Editing a minibinder against an sce7726 family protein

The target is an sce7726 family protein from Permianibacter fluminis.

Target sequence: MREHAIRTALCQQLQSSVRPSPVVLEELRLGRGVVRADVVAVYGHLDCYEIKSSRDTLQRLVKQGWQYGRVFDHVTLVTAVRHLDAALDLIPDWWGVMIVDETHERLTWQRSPHANPGFSPLALAQLLEREEIQPNLLALEETRATRLPLYRLHELLAEKLMVADLKELVRRCLLNRTPVRADPLPA

Starting minibinder: MLSYFRKLIDYFLNGGSSKEEFDIFERDLEEYVRNNPDDPEAKKALKEFRKERKRMEASGKFRRRRR

Predicted starting complex, target first:
């Protein structure tokens, strides 16, 4: 299966097997646009799915493990079978793994993810735009928010919010950017 | 955990990363050590990373960041 077909199958499986259905984002920008996460499911958690089709290389996977681990509650590698053994050597132990079933055009779990053992509050804050950060800092009586550059707003937000509150803010902001799709896939 | 951190350090030291990425990763490693004082291997890994980063700065071997 090519990357697009894997992505379609993944999104369909997420919306059919998770209740309530998550909001699914594609190509979420991290690190001020340097990194894009393939598929992100937003519901009670921020869950990332990294896709490695049979046509992909694994050269960036170690660095992707770090980049995604700064932000997401769970990360799952969705991989062609030929990559499995090599990929298991490169990803963090807490990542989940799904295998592409070419015969049935579906994805099967190899292992479930564990919770991310660590986050970067700054990396979480950096998912947000000025328009999302500034009102929240002003509500915390941080009046400098009106005149500071964006990188300082990210730093202040990460400093002033407890991690749990920051995660909830990020989740809410991501949901607000995307039109709500309440319809599950037809049975 | 230590096995993955070792692989990540090796990735950074073999090139393909900017000075900014090194700075970010060093801060993440410092935070991890601070939050895990009973993990002596994390502390050792941070010390090794700082040592090699200084060598790379002195030799000018960082990759330039593209705009």
């Amino acid at each position: 299966m090519r990357e697009h077909a894997i992505r379609t199958a993944l999104c369909q499986q997420l919306q059919s097997s998770v209740r309530p259905s998550p909001v699914v984002l594609e190509e979420l920008r991290l690190g001020r646009g340097v990194v894009r996460a393939d598929v992100v499911a937003v519901y009670g958690h921020l869950d990332c799915y990294e896709i490695k089709s049979s046509r992909d290389t694994l050269q960036r996977l170690v660095k992707q493990g770090w980049q995604y681990g700064r932000v997401f509650d769970h990360v799952t590698l969705v991989t062609a079978v030929r990559h499995l053994d090599a990929a298991l050597d490169l990803i963090p132990d807490w990542w989940g793994v799904m295998i592409v079933d070419e015969t049935h055009e579906r994805l099967t779990w190899q292992r479930s993810p564990h919770a991310n053992p660590g986050f970067s509050p700054l990396a979480l804050a950096q998912l947000l735009e000025r328009e999302e950060i500034q009102p929240n800092l002003l509500a915390l009586e941080e009046t400098r928010a009106t005149r500071l550059p964006l990188y300082r707003l990210h730093e202040l937000l990460a400093e002033k919010l407890m991690v749990a509150d920051l995660k909830e803010l990020v989740r809410r902001c991501l949901l607000n950017r995307t039109p709500v799709r309440a319809d599950p896939l037809p049975a | 955990m230590l096995s993955y951190f070792r692989k990540l350090i090796d990735y950074f030291l073999n090139g393909g990363s900017s000075k900014e990425e090194f700075d970010i990763f060093e801060r993440d490693l410092e935070e991890y050590v601070r939050n895990n004082p009973d993990d002596p291997e994390a502390k050792k890994a941070l010390k090794e990373f700082r040592k090699e980063r200084k060598r790379m700065e002195a030799s000018g071997k960082f990759r330039r960041r593209r705009r």

All structures and outcomes here were predicted by computer, not measured.

The first design combined L8R, F25W and R65Y and was a far poorer predicted binder than the start. It could not be placed reliably on the target. Leu8, in the binder's first helix, had rested against target Val62 and Trp66, and Phe25, in the second, against Trp66, while binder Arg65 had no stable contact. Burying a charge at position 8 may have been costly, though the edits cannot be separated.

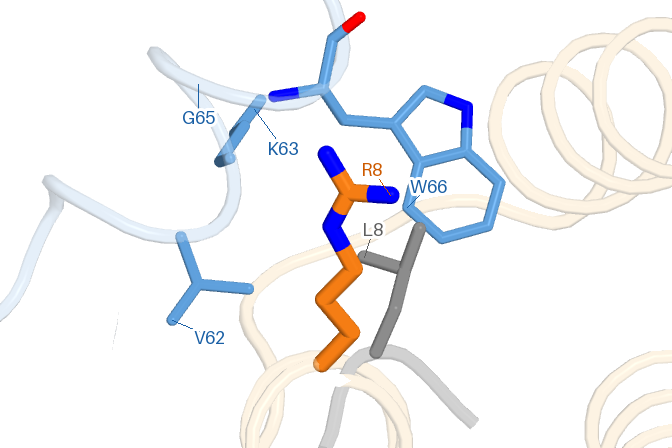
L8R beside target Val62, Lys63, Gly65 and Trp66, with the old side chain gray, the new one orange and the target blue. Each close-up shows one of several predicted models, with close polar atoms joined by dashes; the text follows the consensus of the predictions, so the two can differ.

L8V alone was predicted to boost binding, and became the incumbent. Valine kept leucine's contacts with target Val62 and Trp66, and binder Tyr4 now packed against Trp66 too. The shorter side chain probably let the helix settle more snugly.

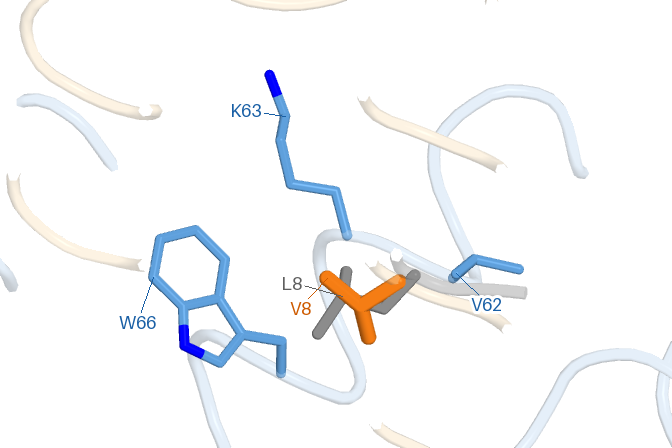
L8V with target Val62, Lys63 and Trp66.

With Y4F and N36Y, predicted binding was stronger, and both were carried forward. Phe4 gave up tyrosine's hydrogen bond to the target's Val62 backbone but nestled among Val62, Gly65, Trp66, Ile91 and Pro92, a largely nonpolar patch. In a binder loop, Asn36 had lacked a lasting partner, whereas Tyr36 lay against target Gly118 and hydrogen-bonded to the Phe119 backbone. The binder also shifted, bringing its Phe5 to target Trp66 and its Glu31 to Ser120. Either edit could have driven the gain.

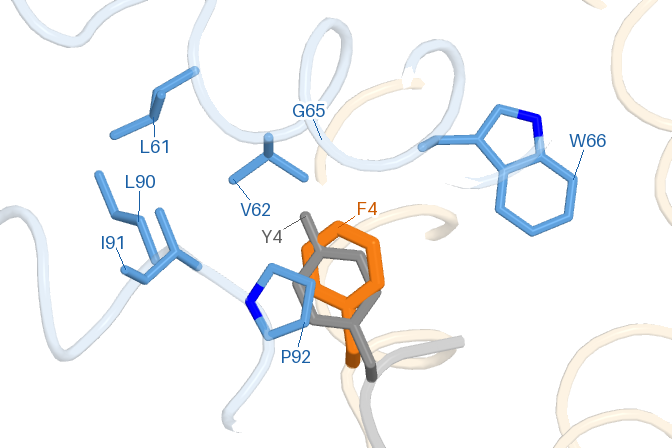
Y4F among target Val62, Gly65, Trp66, Ile91 and Pro92.

The pair F4V and F25L ranked far lower than the incumbent. No dependable complex emerged. Both edits shrank aromatic residues that had touched target Trp66, and valine was probably too small to span the patch Phe4 had covered.

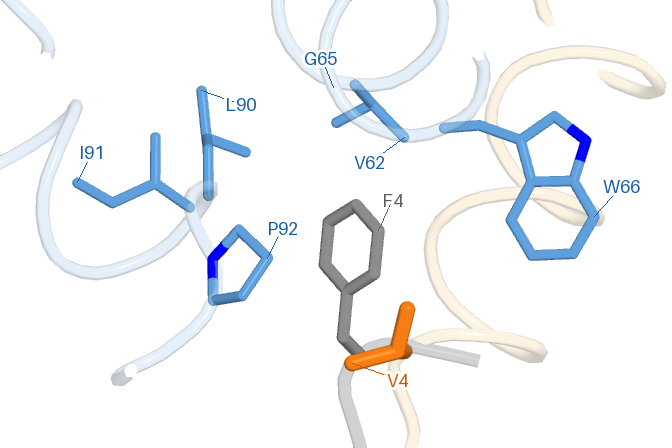
F4V with target Val62, Gly65, Trp66, Ile91 and Pro92.

D28N with Y36M was predicted to diminish binding sharply. The binder's placement became uncertain. Asp28, in the second helix, had touched target Trp66, and Tyr36 had engaged Gly118 and Phe119. Losing the negative charge near target Arg70, the tyrosine's ring and hydroxyl, or both could account for this.

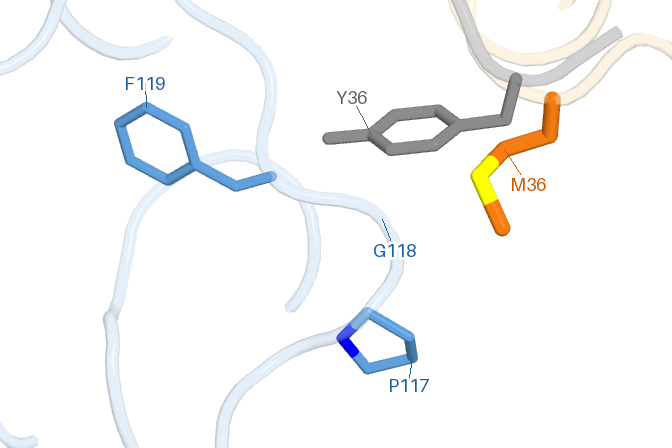
Y36M beside target Pro117, Gly118 and Phe119.

A design carrying M1N, V8L and D28W was a much poorer predicted binder. It had no trustworthy binding mode. Binder Met1 had touched target Asp93, while Val8 and Asp28 both met Trp66. Enlarging those last two together may have crowded the target's tryptophan.

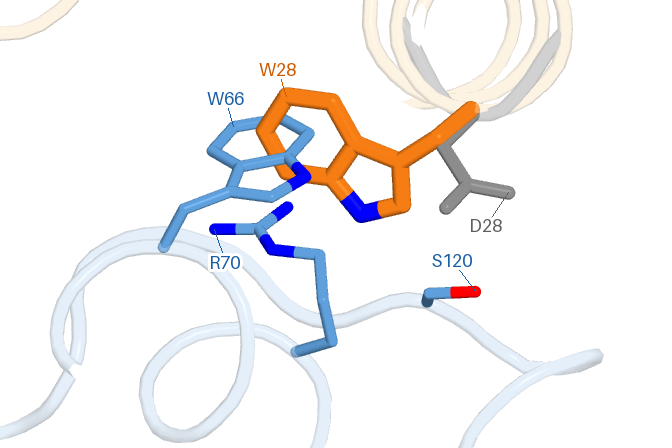
D28W overlaid on the incumbent's pose, with target Trp66, Arg70 and Ser120.

V8L by itself ranked lower. Leucine still reached target Val62 and Trp66, and binder Asp28 gained a salt bridge to Arg70, but Phe4 lost target Ile91 and Glu31 lost its packing against Ser120. Valine had now beaten leucine in two backgrounds, suggesting that extra length here disturbed the fit elsewhere.

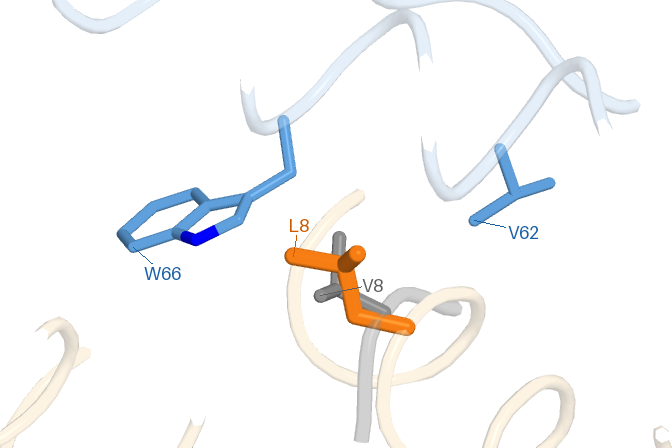
V8L against target Val62 and Trp66.

Predicted binding was far weaker with K7F, Y32N and Y36Q. The modelled complex was too uncertain to interpret. Binder Lys7 had hydrogen-bonded to the target's Asp89 backbone, which a phenylalanine side chain cannot do. Tyr32 had touched target Trp66, Arg70 and Gly118, and Tyr36 had met Gly118 and Phe119, so replacing both rings with smaller amides plausibly cost packing as well.

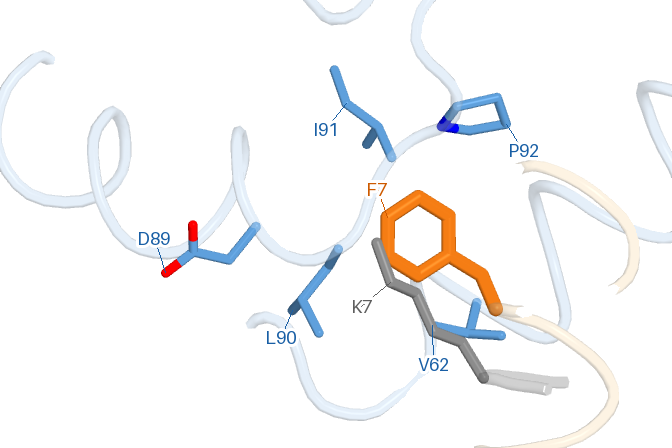
K7F near target Val62, Asp89, Leu90, Ile91 and Pro92.

Together, F5Y and E21Q ranked much lower. Tyr5 leaned on target Trp66 just as Phe5 had, but Gln21 only grazed target Lys63, with which Glu21 had formed a salt bridge. The lost charge pair was the more visible change, although the added hydroxyl may also have mattered.

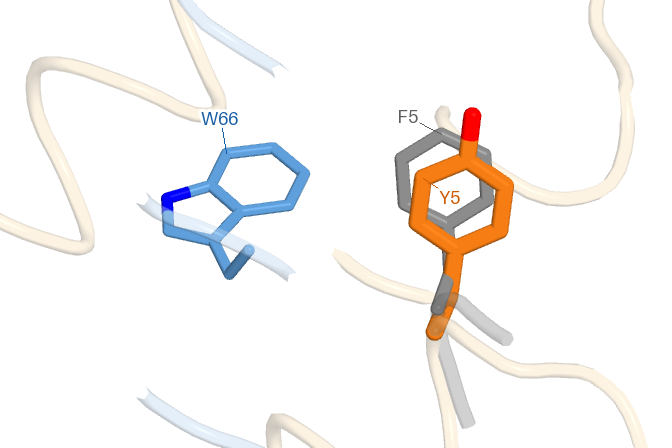
F5Y next to target Trp66.

M1Y plus Y32D made a far poorer predicted binder. Position 1 moved from target Asp93 to Trp66, and Asp32 traded tyrosine's broad packing for a salt bridge with Arg70. Binder Asp28 gained hydrogen bonds, but Phe5 came away from target Trp66 and Tyr36 from Gly118. The new polar contacts apparently did not repay the lost aromatic ones.

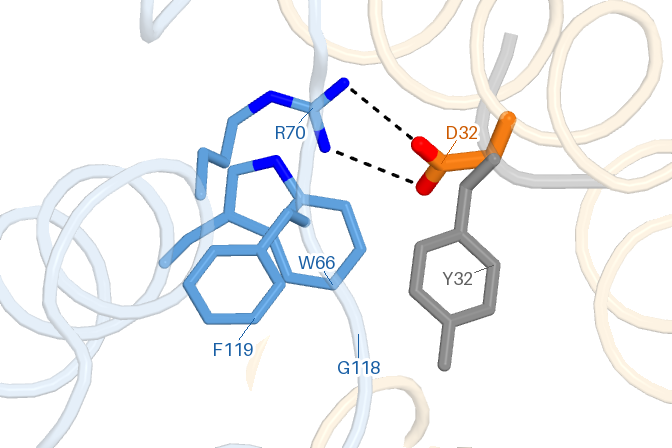
Y32D with target Trp66, Arg70, Gly118 and Phe119.

The combination of D10N, D28E and N35L was predicted to boost binding, and all three entered the incumbent. Asp28 had only rested against target Trp66. Glu28, one carbon longer, also hydrogen-bonded to Trp66 and Gln67 and formed a salt bridge with Arg70. Leu35 packed against target Pro121, which Asn35 had merely brushed, while position 10 had no stable contact either way. Binder Glu31 also paired with Arg70, as Tyr32 withdrew from Arg70 and Trp66. Better reach at 28 and a nonpolar partner for the proline were both plausible causes, but neither was isolated.

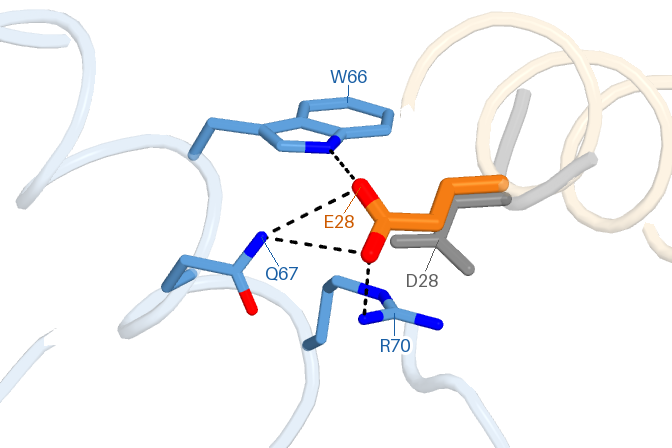
D28E with target Trp66, Gln67 and Arg70.

K7Y with V8A left predicted binding much weaker. Tyr7 touched target Val62 and Leu90 but lacked lysine's hydrogen bond to the Asp89 backbone. Ala8 hardly reached Val62 and lost Trp66, hinting that position 8 could be too small as well as too large.

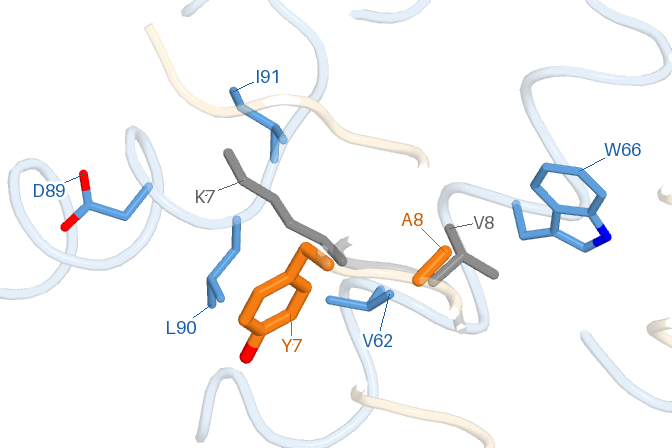
K7Y and V8A near target Val62, Trp66, Asp89 and Leu90.

A design with E28Y, L29I and Y36Q ranked far lower. It found no reliable position on the target. Tyrosine could not reproduce Glu28's salt bridge to target Arg70, and Gln36 lacked the ring that had covered Gly118. Binder Leu29 had only skimmed Trp66, so its contacts offered little explanation.

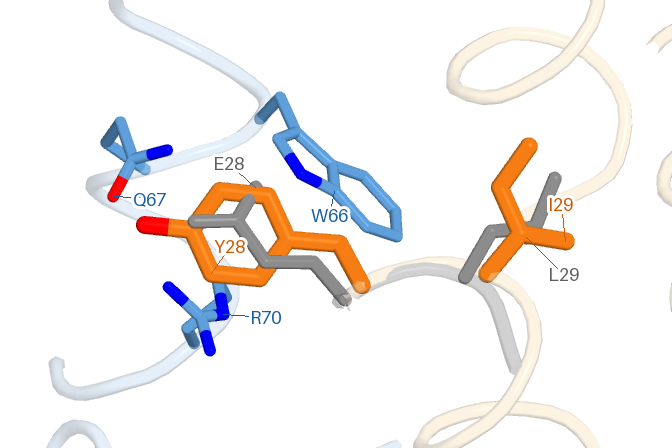
E28Y and L29I overlaid on the incumbent's pose, with target Trp66, Gln67 and Arg70.

F4Y, K7P and F25L together were predicted to diminish binding greatly. Tyr4 kept only target Trp66 and Pro92 from Phe4's patch. Pro7 touched Val62 in place of Asp89 and Leu90, while Leu25 still met Trp66. Tyrosine had been tolerated at position 4 earlier, so suspicion fell more on proline, which tends to disrupt helices.

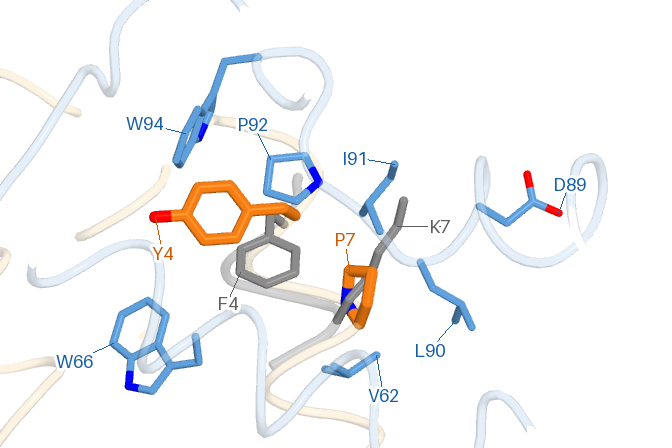
F4Y and K7P with target Val62, Trp66, Asp89, Leu90 and Pro92.

With G15Y, predicted binding was essentially unchanged, and the incumbent stayed. Gly15, in a binder loop, had no regular target contact, and tyrosine only brushed target Gln59, probably too lightly to matter.

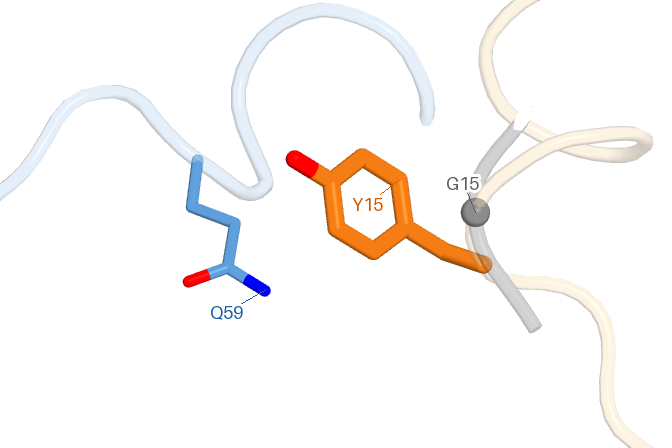
G15Y beside target Gln59.

The best design overall carried Y4F, L8V, D10N, D28E, N35L and N36Y. It was a far better predicted binder than the start, with a confidently modelled interface.

Final sequence: MLSFFRKVINYFLNGGSSKEEFDIFERELEEYVRLYPDDPEAKKALKEFRKERKRMEASGKFRRRRR

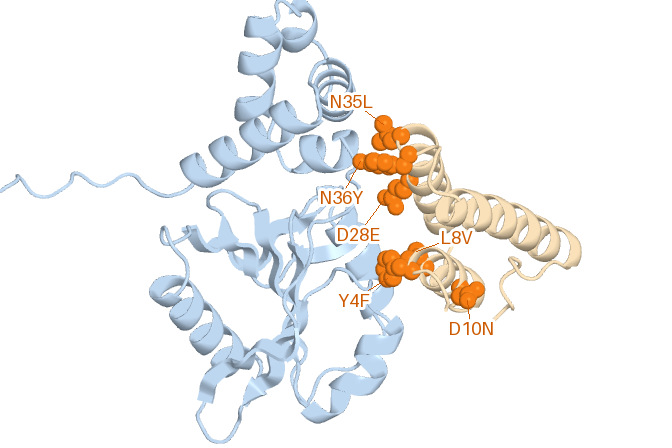
The final complex, with the target pale blue, the binder pale orange and side chains that differ from the start as orange spheres.

For this target, the predictions favor a hydrophobic cluster around its Trp66 and Val62, formed by binder Phe4, Phe5, Val8 and Phe25, with Tyr11 alongside at Val62 and Lys63. Position 8 has the clearest preference, for valine over leucine. Around that cluster they favor matched polar partners: binder Lys7 for the target's Asp89 backbone, Glu21 for Lys63, and Glu28 and Glu31 for Arg70. Binder Tyr32, Leu35 and Tyr36 extend the interface with rings and nonpolar bulk along the target's Gly118 to Pro121 stretch.

The predictions argue against shrinking the aromatic residues, removing the negative charges at 21 and 28, replacing Lys7 with a ring, or putting arginine or alanine at 8. Those warnings come from combined edits, so each is less certain than the preference for valine.